# Reshaping a nanobody against peptidyl-prolyl cis-trans isomerase C

Peptidyl-prolyl cis-trans isomerase C is an enzyme that speeds rotation about the peptide bond preceding proline. The site considered here spans helix, strand and loop, and mixes nonpolar side chains with polar and charged ones.

Target sequence: MAQATARHILVDSEAKCEELKKAIEGGQDFAEAAKQHSSCPSGRNGGDLGSFGPGQMVPEFDKAVFSGELNTVMGPIKTQFGYHLLEVTSRS

Starting nanobody sequence: EVQLVESGGRLVRTGGSLRLSCAASGFTFSTYSMGWFRQAPGKEREVVAAINLFRRKPTHASFVKGRFTISRDNAKNTVYLQMNSLKPEDTAVYYCAAGELSSSTDPDNWDYWGQGTQVTVSS

Co-folded model of the target and the binder:
């Protein structure tokens, strides 16, 4: 079965999410951005979501993780909690 | 004030079953991830099972898969741990935890903790 690891940043607006995305694409470290800006407690650990297989995450994340490009920041992804940046860090 | 109160821990024989409960108050229960952790003497606190908001299904630690089941009842603000086929190695203090939007099994990412309930499994 396929497995992936990923990390995310949660912010409360689409505009802030887009700003962070551009900063990361321009060289800002994803984990540091998560520590500084994420509303999710996982931000303290660089936004780590751990390891998971297909179908184990909420649909919004599942689609991005198993169809997205490795080590490439994705988003904004909208959930009931706000806007996320998401990056797949490994896929086997 | 946020409170998590565990109950149901007791002495049981190897092979027995036990159901732990954790009553929660002081927050909007349905928007929190909930988990059970345990700590045996001389060991670090470790995740047993969790219901994370970003995952579709509960997760269970590999050492308890198939024997323990976490569940939640949002109407009662309660999370449960059903423990079957108990072994002496399961002897520990079991803690209930809650995390706002938490997606991690790392104890440092959980915001609220109960005081724990002792489970002792005898041969």
């Amino acid at each position: 079965m396929a497995q992936a690891t990923a990390r995310h940043i949660l912010v409360d607006s689409e505009a802030k999410c887009e700003e962070l995305k551009k900063a990361i694409e321009g060289g800002q470290d994803f984990a540091e951005a998560a520590k500084q800006h994420s509303s999710c407690p996982s931000g303290r650990n660089g936004g780590d979501l751990g390891s998971f297989g297909p179908g184990q995450m909420v649909p919004e994340f599942d689609k991005a993780v198993f169809s997205g490009e490795l080590n490439t920041v994705m988003g904004p992804i909208k959930t009931q909690f706000g806007y996320h940046l998401l990056e797949v860090t490994s896929r086997s | 004030e946020v409170q998590l109160v565990e109950s149901g821990g007791r002495l049981v024989r190897t092979g027995g079953s036990l159901r732990l409960s954790c009553a929660a108050s002081g927050f909007t229960f349905s928007t929190y991830s909930m988990g059970w952790f345990r700590q045996a003497p001389g060991k670090e606190r470790e995740v047993v099972a969790a219901i994370n908001l970003f995952r579709r299904k509960p997760t269970h630690a590999s050492f308890v898969k198939g024997r323990f089941t976490i569940s939640r009842d949002n109407a009662k603000n309660t999370v449960y741990l059903q423990m079957n086929s108990l072994k002496p190695e399961d002897t520990a203090v079991y803690y209930c935890a809650a995390g706002e939007l938490s997606s991690s099994t790392d104890p440092d990412n959980w915001d609220y903790w109960g005081q724990g309930t002792q489970v002792t499994v005898s041969s």

Every structure and binding outcome below is computed, and none comes from a measurement. Residues are numbered sequentially along each chain, without an antibody numbering scheme. Each variant is built from and compared with the working design, the best one so far. At first that is the starting nanobody, which cannot be placed reliably on the target.

## 1. Ser103Gln and Asp111Trp

Once Ser103Gln and Asp111Trp are introduced, the binder is predicted to bind about as before. Both positions lie in CDR3, the third binding loop. In the variant's model, Gln103 only grazes the target's Ser51, while the broad ring of Trp111 rests against the target's Pro41 and Arg44. The starting design offers no dependable contacts for comparison. Neither change is kept.

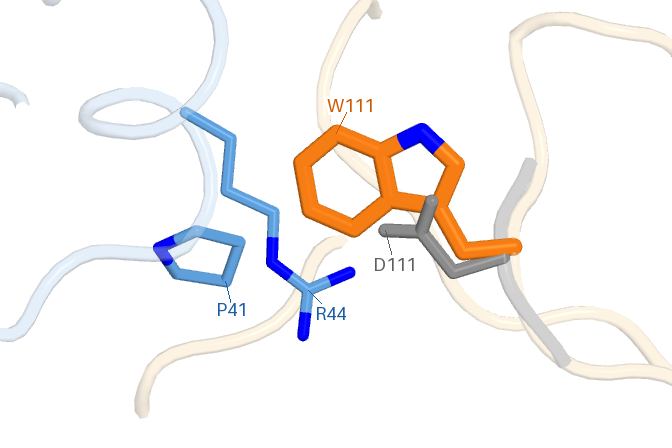
Asp111Trp near target Pro41 and Arg44, with the old binder laid onto the new pose, the old side chain gray, the new one orange and target residues blue. Dashes in these pictures mark polar contacts in a single prediction; the text follows the consensus of the predictions, so the two can differ.

## 2. Phe54Leu

The binder bearing Phe54Leu is expected to engage the target about as tightly as the working design does. Leu54, in CDR2, forms a backbone-to-backbone hydrogen bond with the target's Val58 and leans on its Phe61 and Phe81. Leucine is a reasonable partner for these aromatic rings, but it brings no clear predicted gain here, and the working design stays as it is.

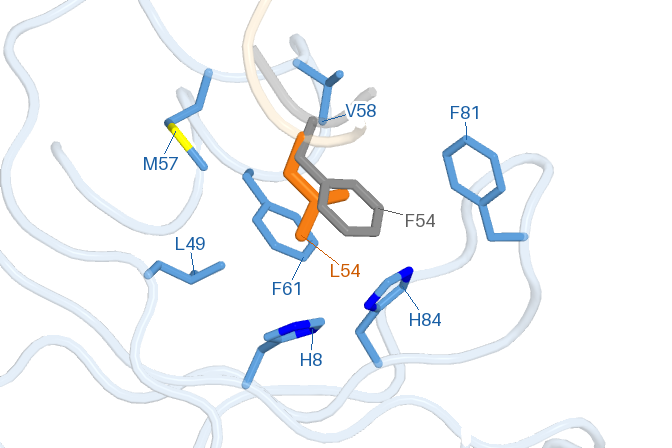
Phe54Leu among target residues including Val58, Phe61 and Phe81.

## 3. Leu101Thr and Ser104Arg

Two changes are made to CDR3: Leu101Thr and Ser104Arg. The predicted outcome for binding is an improvement. Where the starting design has no settled position, this variant sets Thr101 against the target's Cys40, with a hydrogen bond to its Ser42. The positive charge of Arg104 pairs with the target's Asp48 in a salt bridge. Either change could be responsible, and both are carried forward.

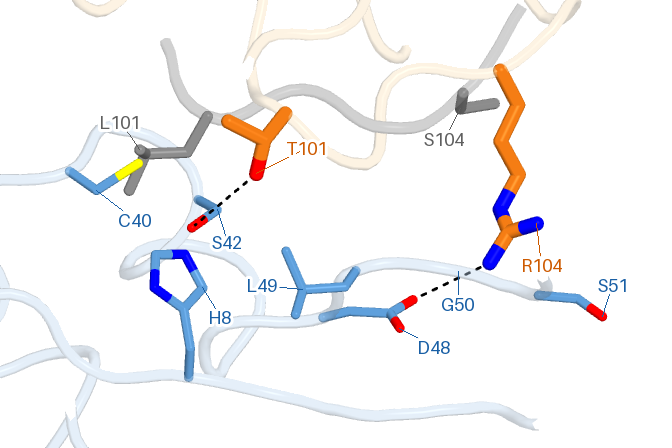
Leu101Thr and Ser104Arg near target Cys40, Ser42 and Asp48, with the old binder laid onto the new pose.

## 4. Phe54Leu and Gly99Val

The computed consequence of Phe54Leu with Gly99Val is strengthened binding. In the working design, Phe54 touches the target's His8, Val58, Phe61, Phe81 and His84. The smaller leucine retains the packing on the phenylalanines, along with the backbone hydrogen bond to Val58. In CDR3, Gly99 has no steady partner, whereas Val99 lays a nonpolar side chain on the target's Pro41.

Contacts also shift elsewhere. The binder's Thr101, Ser103 and Arg104 gain packing against the target's Phe81, Met57 and Leu49, respectively, while the binder's Thr31 leaves Phe81. Since Phe54Leu alone is neutral in variant 2, Val99 may be helping to seat CDR3, but the backgrounds differ and the credit remains shared. Both changes are kept.

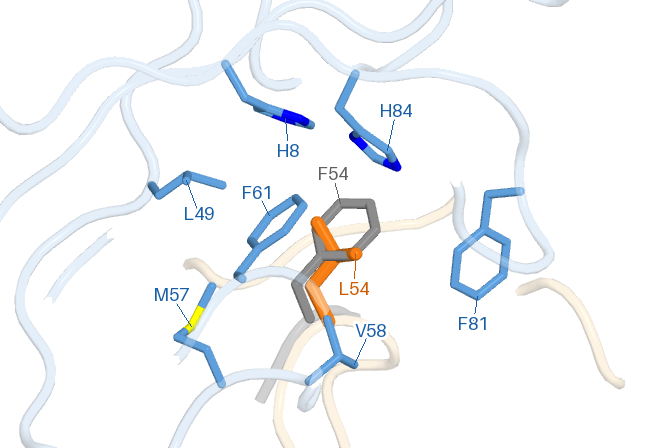
Phe54Leu with target His8, Val58, Phe61, Phe81 and His84.

## 5. Arg104Asn and Asp111Tyr

Following Arg104Asn and Asp111Tyr, the modelled complex shows impaired binding. The working design has salt bridges from Arg104 to the target's Asp48 and from Asp111 to the target's Arg44, and the neutral replacements remove both. The shorter Asn104 also gives up packing, merely brushing the target's Asp48, Leu49 and Gly50, while Tyr111 scarcely meets Arg44. Lost charge pairing is a likely cause, though the two changes cannot be separated here. Both are discarded.

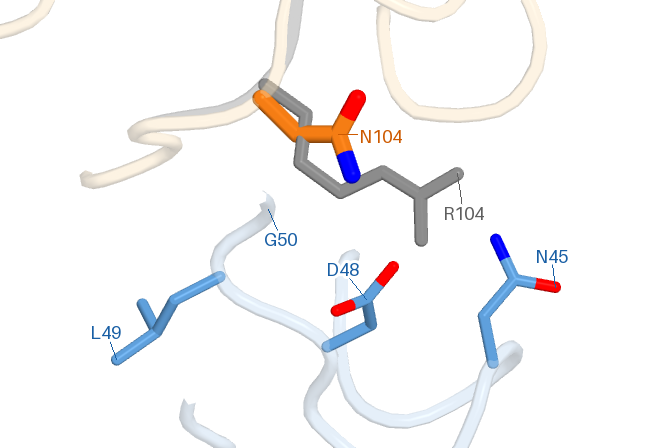
Arg104Asn beside target Asn45, Asp48, Leu49 and Gly50.

## 6. Thr101Leu and Asn109Thr

With Thr101Leu and Asn109Thr in place, the binder is predicted to hold the target more tightly. Position 101 returns to its original leucine and still lies against the target's Phe81, whose ring may prefer the larger, more hydrophobic side chain. Further along CDR3, Asn109 skims the target's Pro41, Ser42, Arg44 and Asn45, and Thr109 skims only Asn45. These contacts do not settle which change matters. Both join the working design.

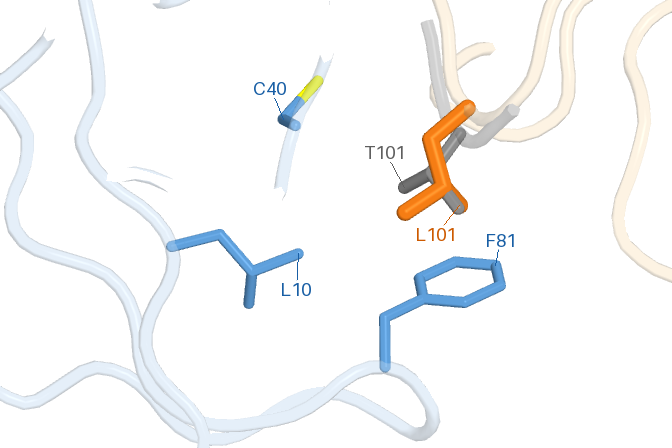
Thr101Leu near target Leu10, Cys40 and Phe81.

## 7. Arg55Lys

The binder bearing Arg55Lys is expected to engage the target less tightly than the working design does. Arg55, in CDR2, hydrogen-bonds to the backbone of the target's Ser51 and lies along its Met57. Lysine keeps the positive charge and packs against the target's Gln56 and Met57, but the hydrogen bond disappears. Arginine's longer reach and flat guanidinium group therefore seem to matter beyond charge alone. Arg55 stays.

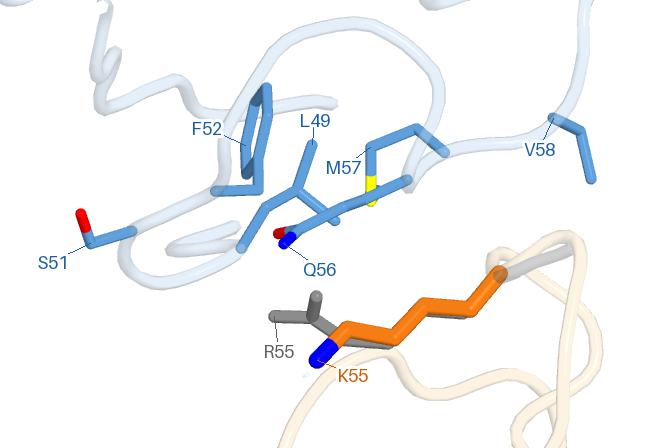
Arg55Lys near target Ser51, Gln56 and Met57.

## 8. Arg55Gly and Arg56Lys

Two changes are made to CDR2: Arg55Gly and Arg56Lys. The predicted outcome for binding is a steep decline. In the working design, Arg56 pairs its backbone with the target's Gln56 and covers its Met57, Val58 and Pro59. The variant cannot be positioned with confidence, so its contacts are unknown. Glycine has no side chain to replace that of Arg55 and may loosen the loop, although Lys56 could contribute too. Neither change is kept.

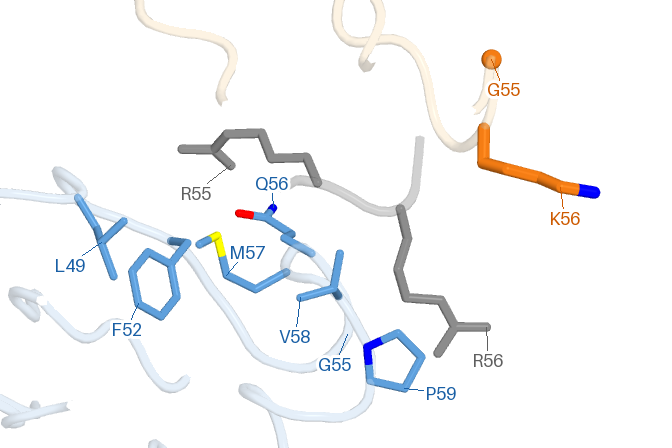
Arg55Gly and Arg56Lys near target Gln56, Met57 and Pro59, with the variant laid onto the earlier pose.

## 9. Leu54Ile and Ser103Asn

The computed consequence of Leu54Ile with Ser103Asn is greatly weakened binding. Beforehand, Leu54 bonds to the backbone of the target's Val58 and touches its Phe81. Ser103 nestles against the target's Leu49 and Met57, hydrogen-bonding to the Leu49 backbone. Afterwards, no reliable arrangement emerges. Isoleucine branches next to the backbone and might disturb the pairing, while asparagine might be too large for the serine's place. The variant is set aside.

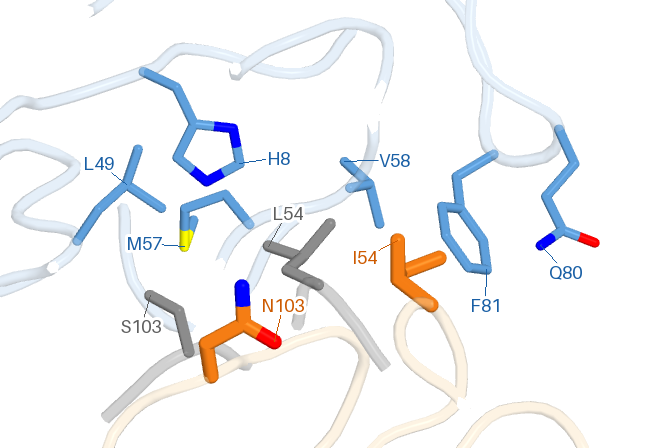
Leu54Ile and Ser103Asn near target Leu49, Met57, Val58 and Phe81, with the variant laid onto the earlier pose.

## 10. Arg55Tyr

Following Arg55Tyr, the modelled complex shows severely impaired binding. The binder loses its well-defined placement, and this time a single change is responsible. A rigid ring probably cannot both follow the target's Met57 and reach its Ser51 backbone as arginine does. Lysine, still flexible and positive, is the closer mimic, which fits its smaller predicted penalty. Arg55 is retained.

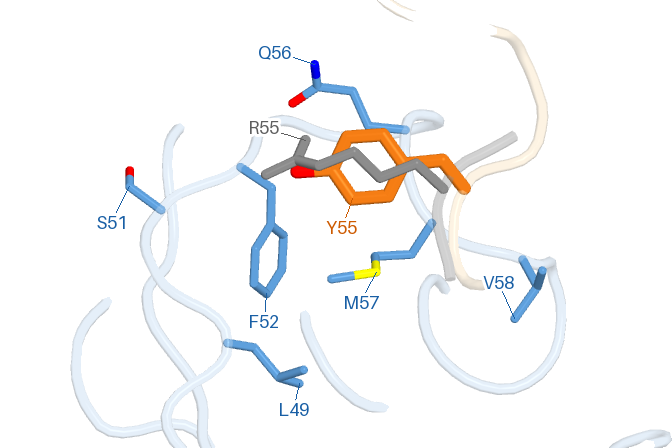
Arg55Tyr with target Ser51, Phe52 and Met57.

## 11. Arg56Val

Once Arg56Val is introduced, the binder is predicted to bind much as before. Valine gives up arginine's packing on the target's Met57, Val58 and Pro59 and touches its Gln56 instead, while the backbone hydrogen bond to Gln56 survives. This suggests that position 56 works mainly through its backbone, unlike the arginine next door. With no clear gain, the working design keeps Arg56.

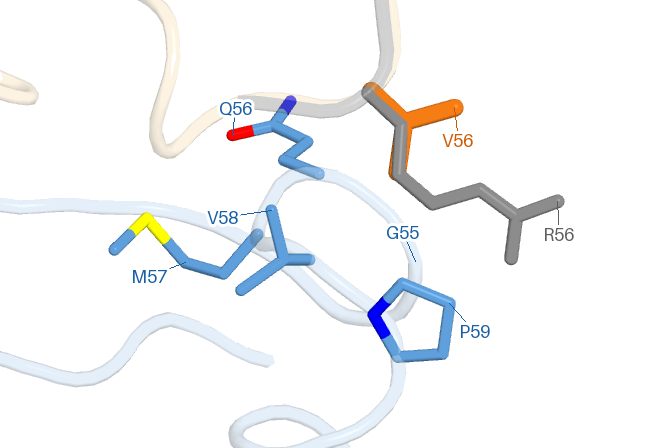
Arg56Val along target residues Gly55 to Pro59.

## 12. Leu53Ile and Leu54Gln

The binder bearing Leu53Ile and Leu54Gln is expected to engage the target far less tightly than the working design does. Both CDR2 leucines rest on the target's Phe81 beforehand, and the variant yields no trustworthy pose. Glutamine would bring a polar amide to a nonpolar patch, and isoleucine would reshape the packing beside it. Either could be at fault, and both leucines stay.

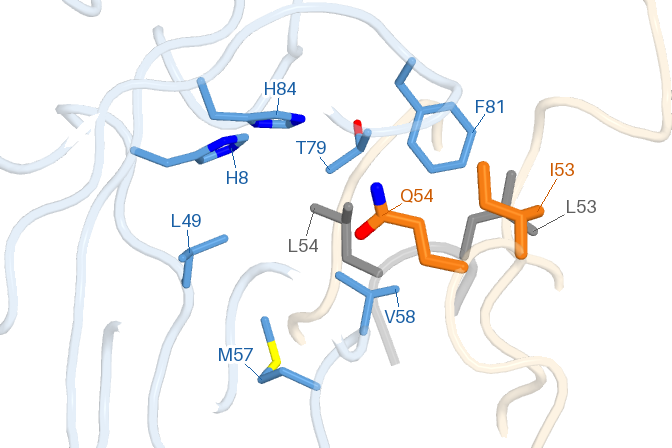
Leu53Ile and Leu54Gln near target Val58 and Phe81, with the variant laid onto the earlier pose.

## 13. Leu101Val and Asp111Tyr

Two changes are made to CDR3: Leu101Val and Asp111Tyr. The predicted outcome for binding is essentially no change. Val101 maintains the contact with the target's Phe81 and also meets its Cys40. Tyr111 trades the salt bridge to the target's Arg44 for a hydrogen bond, and packs against that residue and Pro41. Tolerance of tyrosine here hints that losing Arg104 is the greater problem in variant 5, although the tyrosine sits differently there. Neither change is carried forward.

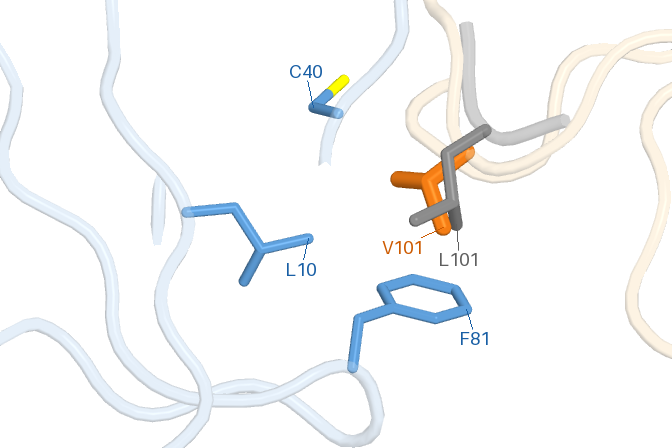
Leu101Val near target Leu10, Cys40 and Phe81.

## 14. Leu54Val and Arg55Tyr

The computed consequence of Leu54Val with Arg55Tyr is much weaker binding. The original pair hydrogen-bonds to the target's backbone at Val58 and Ser51, whereas the variant has no dependable placement. Arg55Tyr alone already carries a large predicted penalty, so this result says little about valine at position 54. The working design is unchanged.

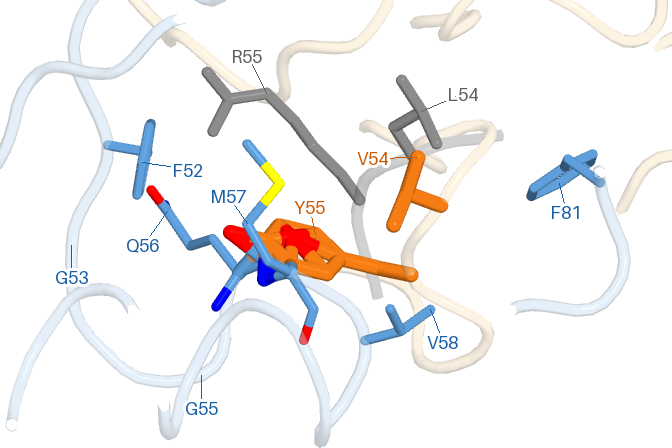
Leu54Val and Arg55Tyr near target Met57, Val58 and Phe81.

## 15. Phe29Val

Following Phe29Val, the modelled complex shows greatly improved binding. Position 29 lies in CDR1, and neither residue makes steady contact with the target, so the contacts do not explain the gain. A smaller side chain might let the neighboring loops settle differently, but that is conjecture. Val29 enters the working design.

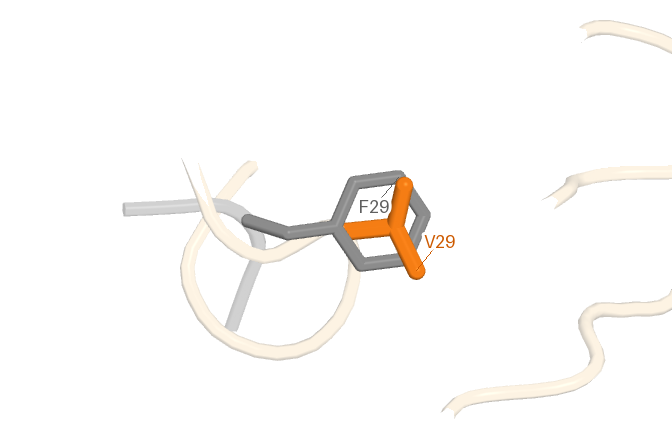
Phe29Val, with no target residue close enough to be drawn.

## 16. Leu101Val and Ser103Tyr

With Leu101Val and Ser103Tyr in place, the binder is predicted to hold the target far more loosely. In the working design, Leu101 touches the target's Cys40 and Phe81, and Ser103 fits against its Leu49 and Met57. The variant cannot be placed reliably. Because Val101 is tolerated in variant 13, suspicion falls on the bulky tyrosine, which may crowd the site and lose serine's hydrogen bond to the Leu49 backbone. Neither change is kept.

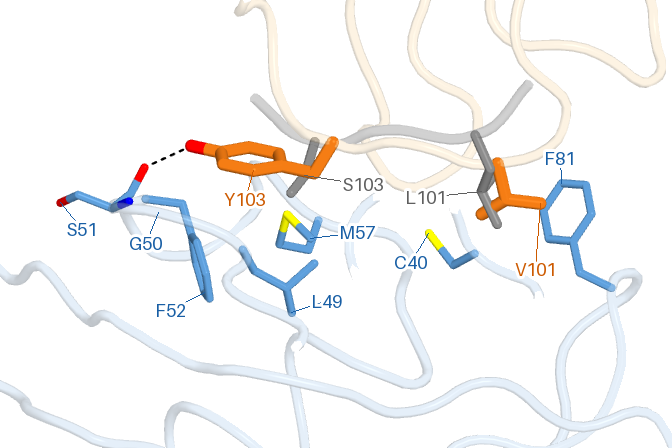
Leu101Val and Ser103Tyr near target Cys40, Leu49, Met57 and Phe81.

## What the target asks of a binder

The best design overall is variant 15, which has a confidently modelled interface and far better predicted binding than the start. It carries Phe29Val, Phe54Leu, Gly99Val, Ser104Arg and Asn109Thr.

Final sequence: EVQLVESGGRLVRTGGSLRLSCAASGFTVSTYSMGWFRQAPGKEREVVAAINLLRRKPTHASFVKGRFTISRDNAKNTVYLQMNSLKPEDTAVYYCAAVELSSRTDPDTWDYWGQGTQVTVSS

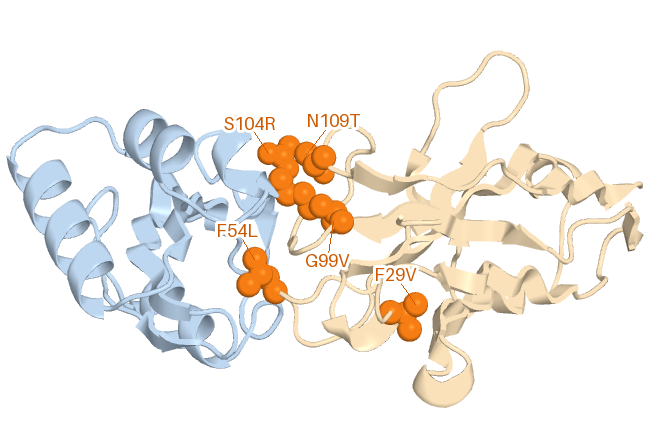
The whole final complex, with the target pale blue, the binder pale orange and side chains that differ from the start as orange spheres.

In CDR2, the predictions favor leucines at 53 and 54 against the target's Phe81, with Leu54 also reaching its Phe61. The backbones of positions 54 and 56 pair with the target's Val58 and Gln56. Between them, arginine at 55 is the clearest side-chain preference, linking the target's Ser51 backbone and Met57.

In CDR3, they favor nonpolar side chains at 99 and 101. Val99 joins Glu100 on the target's Pro41, and Leu101 covers its Cys40 and Phe81. A small hydrogen-bonding serine suits 103, and arginine at 104 complements the target's Asp48. Asp111 pairs with the target's Arg44, although tyrosine can be tolerated there, as can valine at 56. Away from the interface, valine is favored over phenylalanine at 29.

The predictions argue against replacing Arg55, even with lysine. Less certainly, because these changes come in pairs, they also discourage polar or beta-branched residues at 53 and 54, larger side chains at 103, and loss of the positive charge at 104.